Researcher: The target is the NadR/Ttd14 AAA domain-containing protein from Acetonema longum, possibly just one domain of it: MNTMRIAIAGAHGIGKSFLANQLVEQCGYPLLTGVAGKVANVMGVKTIKDMEDESIETKMAYQSLVYWEMKELELEHQSFVADRSLYDVIAYMVWYGIPAHVGMFYHELAESQPYDLIIHCPIPDGFAPPEVRNGYKGNSRHELFNGILEVLLRRSQRDKQILWLPKERDQWLSISMNAIKDMLN

The starting binder is a nanobody, numbered sequentially along its chain: QVKLEESGGGSVQAGGSLRLSCAASGHIDRILLVGWFRQVPGKEREGVARILSEPRIIWYADSVRDRFTISQDNAKNTVYLQMNSLKLEDTAIYYCTLIELLRGGESTLEAVWGQGTQVTVSS

How does it sit?

Modeller: The structures and binding effects here all come from computation, not experiment. The nanobody lies across target helices. In CDR1, its Arg30 and Leu32 rest against the target's Trp68. CDR2 covers target residues Glu57, Met60, Ser64, Phe105 and Tyr106, while CDR3 reaches Val39, Leu65 and the acidic Glu69, Glu72 and Glu76.

Researcher: Call the best design so far the template. Binder Glu110, in CDR3, has no lasting contact with the target. How does the E110S variant compare?

Modeller: It is predicted to bind about as well, so the template stays. Serine makes no lasting contact either, which suggests the charge here matters little.

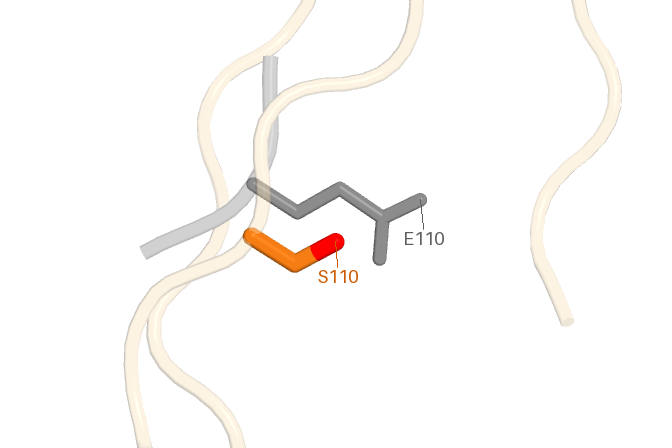
E110S, with no target residue near enough to draw; close-ups show the old side chain in gray, the new in orange and target residues in blue. Dashes in these pictures mark polar contacts in a single prediction; a bond that most other predictions lack is treated as absent in the text.

Researcher: In CDR3, Leu101 lies against the target's Glu69 and Glu72, and Ala111 grazes its Val42. Is L101K+A111M bad news?

Modeller: Yes, predicted binding suffers, and the pair is dropped. Lysine might seem suited to those glutamates, but the variant has no reliable pose, and neither mutation can be singled out.

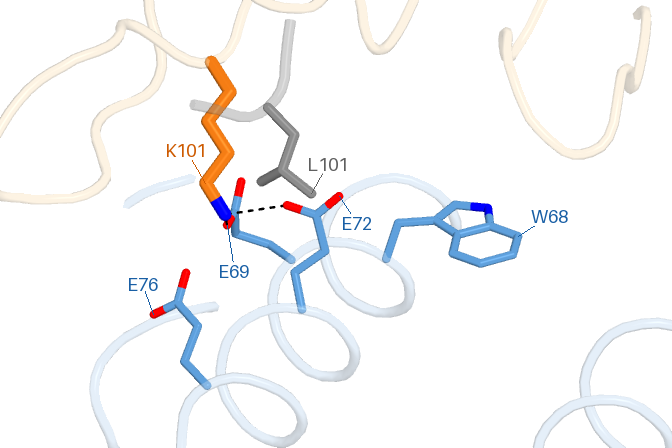
L101K beside the target's Trp68, Glu69, Glu72 and Glu76.

Researcher: Could A111N, at that same light contact with target Val42, boost binding?

Modeller: Yes, the predicted gain is large, and this becomes the template. Asparagine nestles against Val42 and hydrogen-bonds to its backbone, which alanine's methyl cannot do. The binder's Ser107 also gains a backbone hydrogen bond to target Glu76, so the CDR3 loop may be better seated overall.

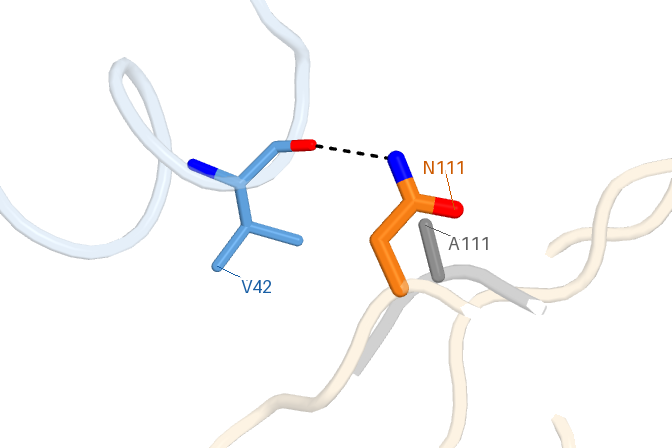
A111N beside the target's Val42.

Researcher: Leu109 in CDR3 now touches the target's Val39, Val42 and Glu69. How does L109D change affinity?

Modeller: It is expected to lower it sharply, so leucine stays. No dependable pose emerges. Aspartate probably pays for putting a charge against two valines and beside another acid.

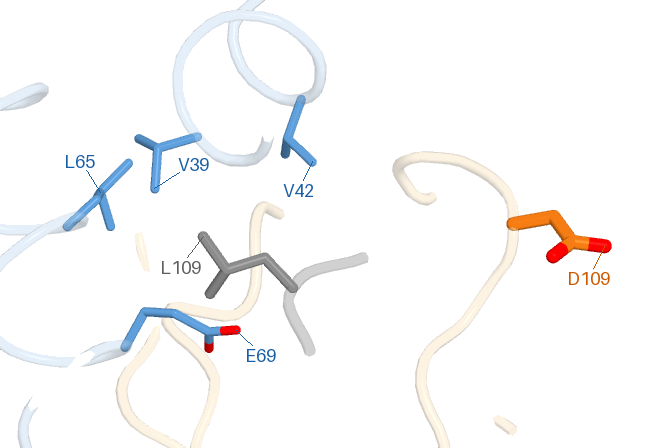
L109D, overlaid on the template's pose, with the target's Val39, Val42, Leu65 and Glu69.

Researcher: Binder Asn111 rests on target Val42 and bonds to its backbone. How does N111Q compare?

Modeller: It binds more weakly in the model, so asparagine is kept. Glutamine loses the hydrogen bond and only brushes the target's Val42 and Met43. The amide is the same, but an extra methylene probably puts it out of register.

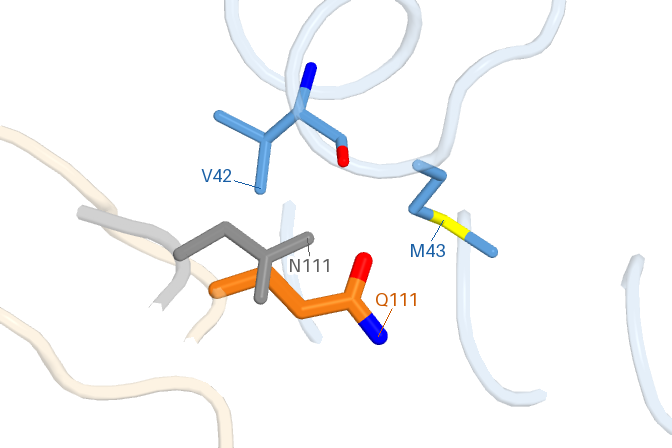
N111Q with the target's Val42 and Met43.

Researcher: Ile57 in CDR2 touches the target's Met60, and Glu106 in CDR3 skims its Leu73 and Glu76. Does I57L+E106G hurt?

Modeller: No, predicted binding rises, and both join the template. Leu57 keeps Met60 and also reaches target Val102. Gly106 hydrogen-bonds through its backbone to Glu76, although binder Glu54 loses touch with target Phe105. Wider hydrophobic contact or the removal of an acid near Glu76 could explain it, but the two mutations aren't separated.

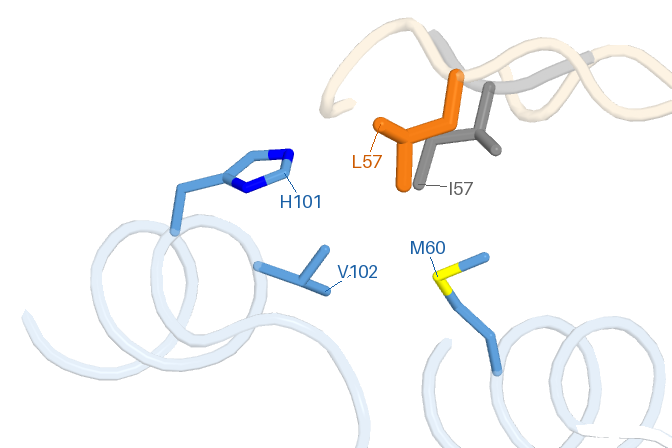
I57L with the target's Met60, His101 and Val102.

Researcher: Glu100 in CDR3 makes no consistent target contact. Could E100Q strengthen binding?

Modeller: Yes, it is predicted to, and it is carried forward. Glutamine makes no consistent contact either, though binder Glu54 regains target Phe105. The contacts don't really explain the gain. Shedding negative charge near an acidic surface may help, but E110S does that without benefit.

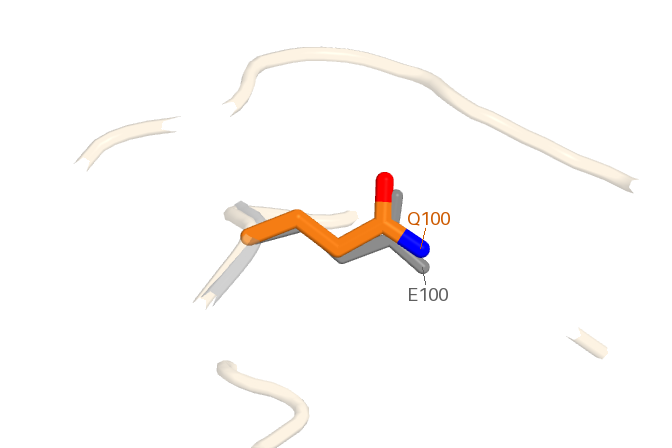
E100Q, with no target residue near enough to draw.

Researcher: The backbone of Gly104 in CDR3 hydrogen-bonds to target Glu76. What does G104A do to affinity?

Modeller: It lowers the predicted affinity, so glycine stays. The binder's residues 104 and 106 both lose their bonds to Glu76, while its Ser107 gains a backbone bond to target Lys38. Glycine allows backbone angles that alanine disfavors, and this turn may need them.

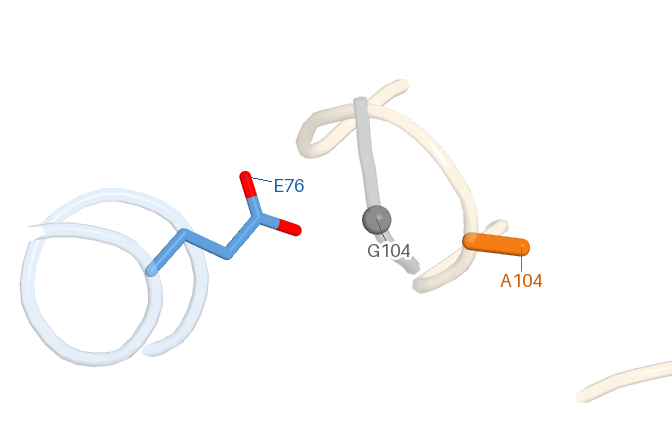
G104A beside the target's Glu76.

Researcher: Thr108 in CDR3 makes only glancing contact with target Glu69. How does T108G compare with the template?

Modeller: Modelled binding is weaker, and threonine is retained. Glycine has the same faint contact, so the contacts offer no explanation. Another glycine may make the loop too flexible.

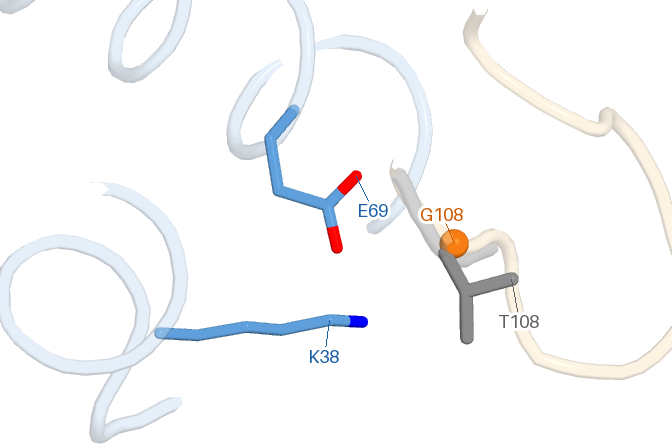
T108G with the target's Lys38 and Glu69.

Researcher: Leu52 in CDR2 sits against target Ser64. Is L52F bad for binding?

Modeller: No, the prediction is about level, and the template stands. Phenylalanine contacts the target's Met60 and Ala61 instead. Binder Leu33 picks up target Leu65, and binder Arg50 forms a salt bridge with target Glu57. This region seems able to rearrange around a ring without profiting from it.

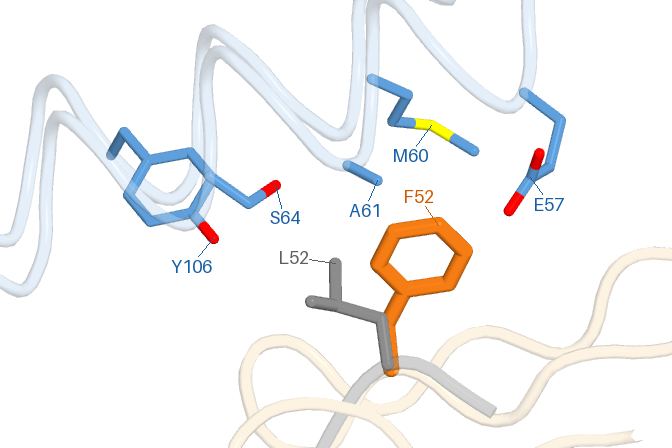
L52F among the target's Glu57, Met60, Ala61, Ser64 and Tyr106.

Researcher: In CDR3, Ile99 touches the target's Val42 and Leu65. Ser107 rests on target Leu73 and hydrogen-bonds to Glu76 through both backbone and side chain. Could I99M+S107Y improve on that?

Modeller: No, predicted binding falls steeply, and neither is kept. The pose is too uncertain to read. Tyrosine may be too bulky for serine's place, but methionine could contribute as well.

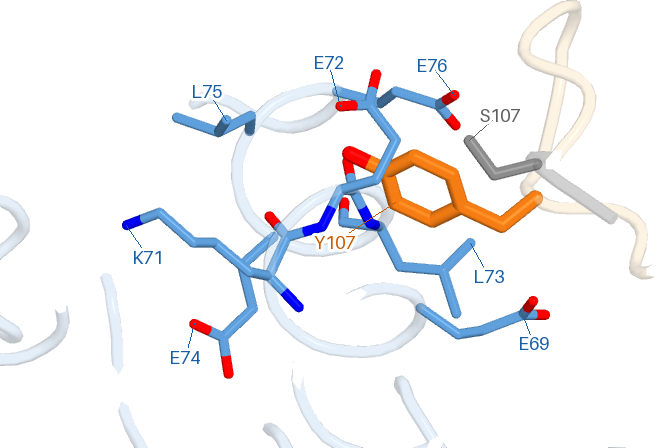
S107Y, overlaid on the template's pose, with the target's Glu69 and Lys71 through Glu76.

Researcher: Back to binder Leu109, against the target's Val39, Val42 and Glu69. How does L109R affect affinity?

Modeller: The computed affinity drops a long way, with no trustworthy pose, so the template is unchanged. Arginine could in principle pair with Glu69, but both charges fare badly here, suggesting that the valines' need for a nonpolar partner dominates.

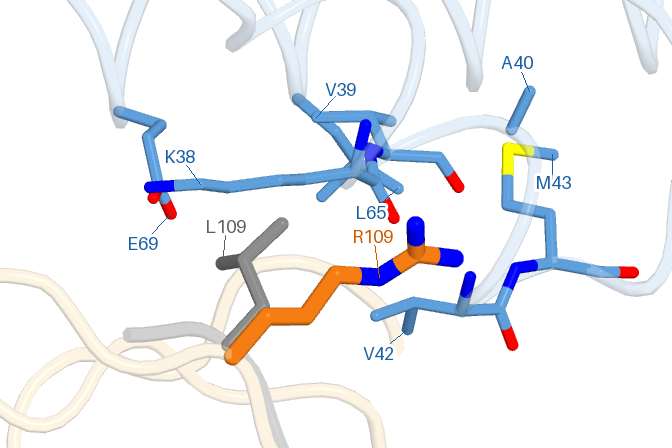
L109R, overlaid on the template's pose, with nearby target residues including Val39, Val42, Leu65 and Glu69.

Researcher: And S107W alone, replacing the binder serine that touches target Leu73 and bonds to Glu76?

Modeller: It is predicted to bind far more weakly and is set aside. Tryptophan lies against the target's Glu72 and Glu76, but the serine's hydrogen bonds vanish, as do those from binder Gly104 and Gly106. Binder Arg103 also stops resting on Glu72. The ring probably pries the turn away.

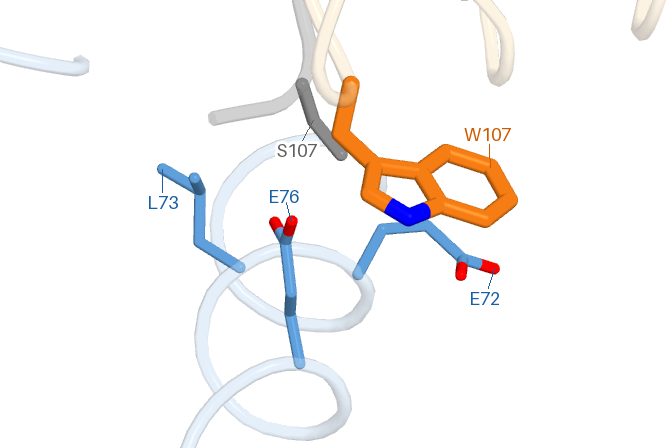
S107W with the target's Glu72, Leu73 and Glu76.

Researcher: S107R+T108K replaces that same Glu76-bonded serine and the binder threonine that skims target Glu69. Is that bad news?

Modeller: Yes, predicted binding suffers greatly, and both are dropped. Arg107 touches target Leu73, forms salt bridges with Glu72 and Glu76, and bonds to Glu72's backbone. Binder Arg103 swaps its packing on Glu72 for a salt bridge, while Lys108 only skims Glu69. But the binder's Gly104 and Gly106 again lose Glu76. Salt bridges apparently don't replace that backbone grip, though lysine's share is unknown.

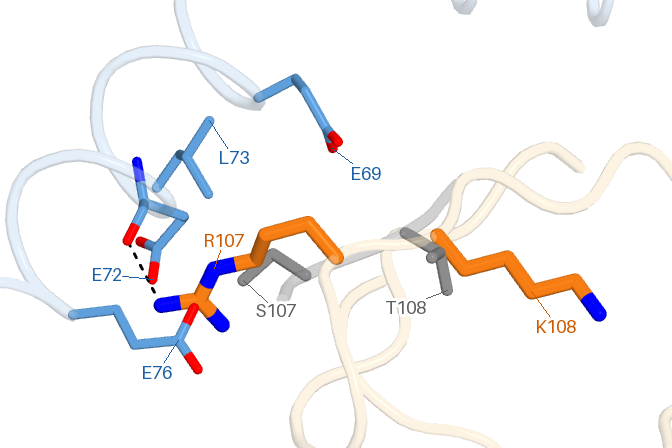
S107R+T108K with the target's Glu69, Glu72, Leu73 and Glu76.

Researcher: Could L109M do better than the binder leucine against the target's Val39, Val42 and Glu69?

Modeller: No, binding is expected to stay about level, so leucine remains. Methionine keeps both valines and trades Glu69 for target Leu65, while binder Ser107 loses its backbone bond to Glu76. A flexible hydrophobic chain of similar size seems an adequate substitute.

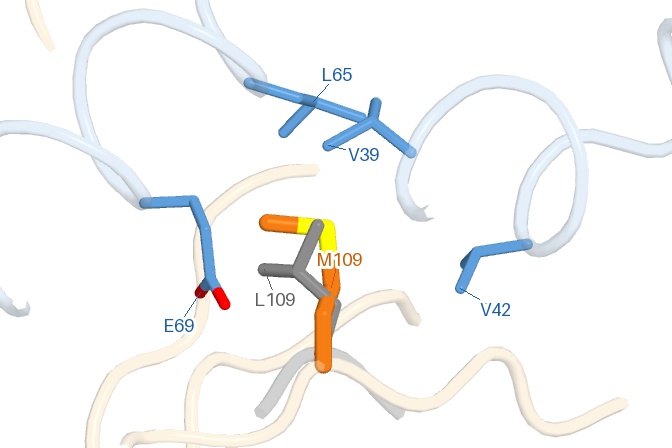
L109M with the target's Val39, Val42, Leu65 and Glu69.

Researcher: What does L109N do to affinity, at the same spot by the target's valines and Glu69?

Modeller: It lowers it greatly in the prediction and isn't adopted. The pose is unreliable. Asparagine is uncharged and roughly leucine-shaped, so polarity alone is probably enough to spoil this contact.

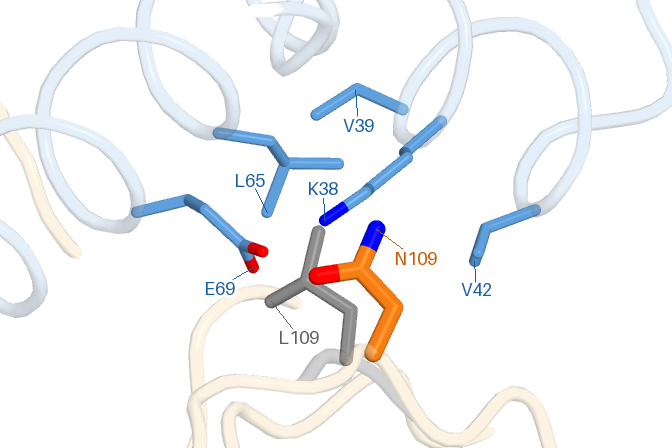
L109N, overlaid on the template's pose, with the target's Lys38, Val39, Val42, Leu65 and Glu69.

Researcher: Binder Gly106 bonds to target Glu76 through its backbone, and Leu109 covers the target's Val39, Val42 and Glu69. How does G106K+L109Y compare?

Modeller: Modelled binding is far weaker, with no credible pose, so the template holds. Lysine might distort the turn, or tyrosine might crowd the valines; the pair can't tell us which.

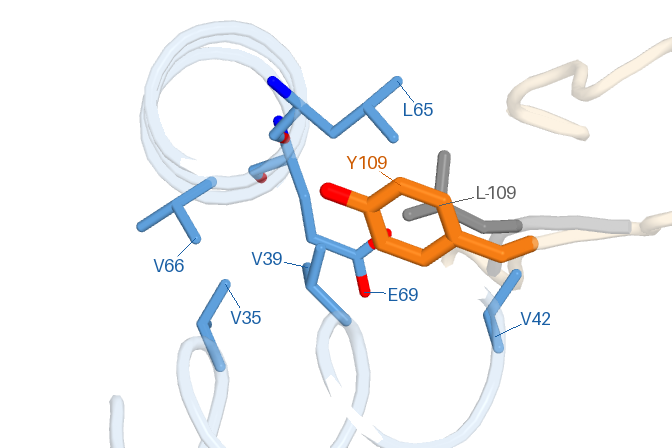
L109Y, overlaid on the template's pose, with the target's Val35, Val39, Val42, Leu65, Val66 and Glu69.

Researcher: Which design is best overall?

Modeller: The one carrying I57L+E100Q+E106G+A111N. It has a confidently modelled interface and is predicted to bind far better than the start: QVKLEESGGGSVQAGGSLRLSCAASGHIDRILLVGWFRQVPGKEREGVARILSEPRLIWYADSVRDRFTISQDNAKNTVYLQMNSLKLEDTAIYYCTLIQLLRGGGSTLENVWGQGTQVTVSS

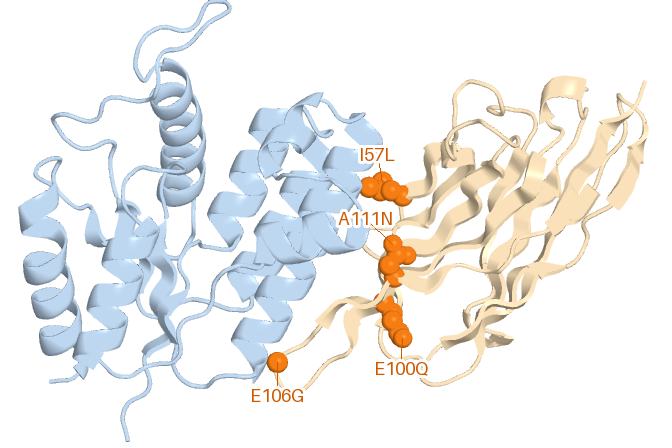
The final complex, with the target in pale blue, the binder in pale orange and the side chains that differ from the start as orange spheres.

Researcher: What does this target want from a binder?

Modeller: The predictions favor a CDR3 that combines hydrophobic packing with well-placed hydrogen bonds. The target's Val39 and Val42 suit leucine or methionine at binder position 109, with Ile99 alongside on Val42 and Leu65. Asparagine at 111 has the reach to bond to Val42's backbone. Target Glu76 suits a compact turn built from the binder's Gly104, Gly106 and Ser107, and neutral glutamine is preferred to glutamate at binder position 100.

In CDR1 and CDR2, the binder's Arg30, Leu32, Glu54 and Pro55 cover the target's aromatic Trp68, Phe105 and Tyr106, though no variant probes them. Binder Leu57 and Trp59 cover target Met60, and position 52 accepts leucine or phenylalanine.

On the binder, the predictions argue against charged or polar residues at 109, bulk at 107, alanine at 104, glycine at 108 and a longer amide at 111. They also discourage adding positive charges simply because the target is acidic, especially at the cost of the backbone hydrogen bonds to its Glu76.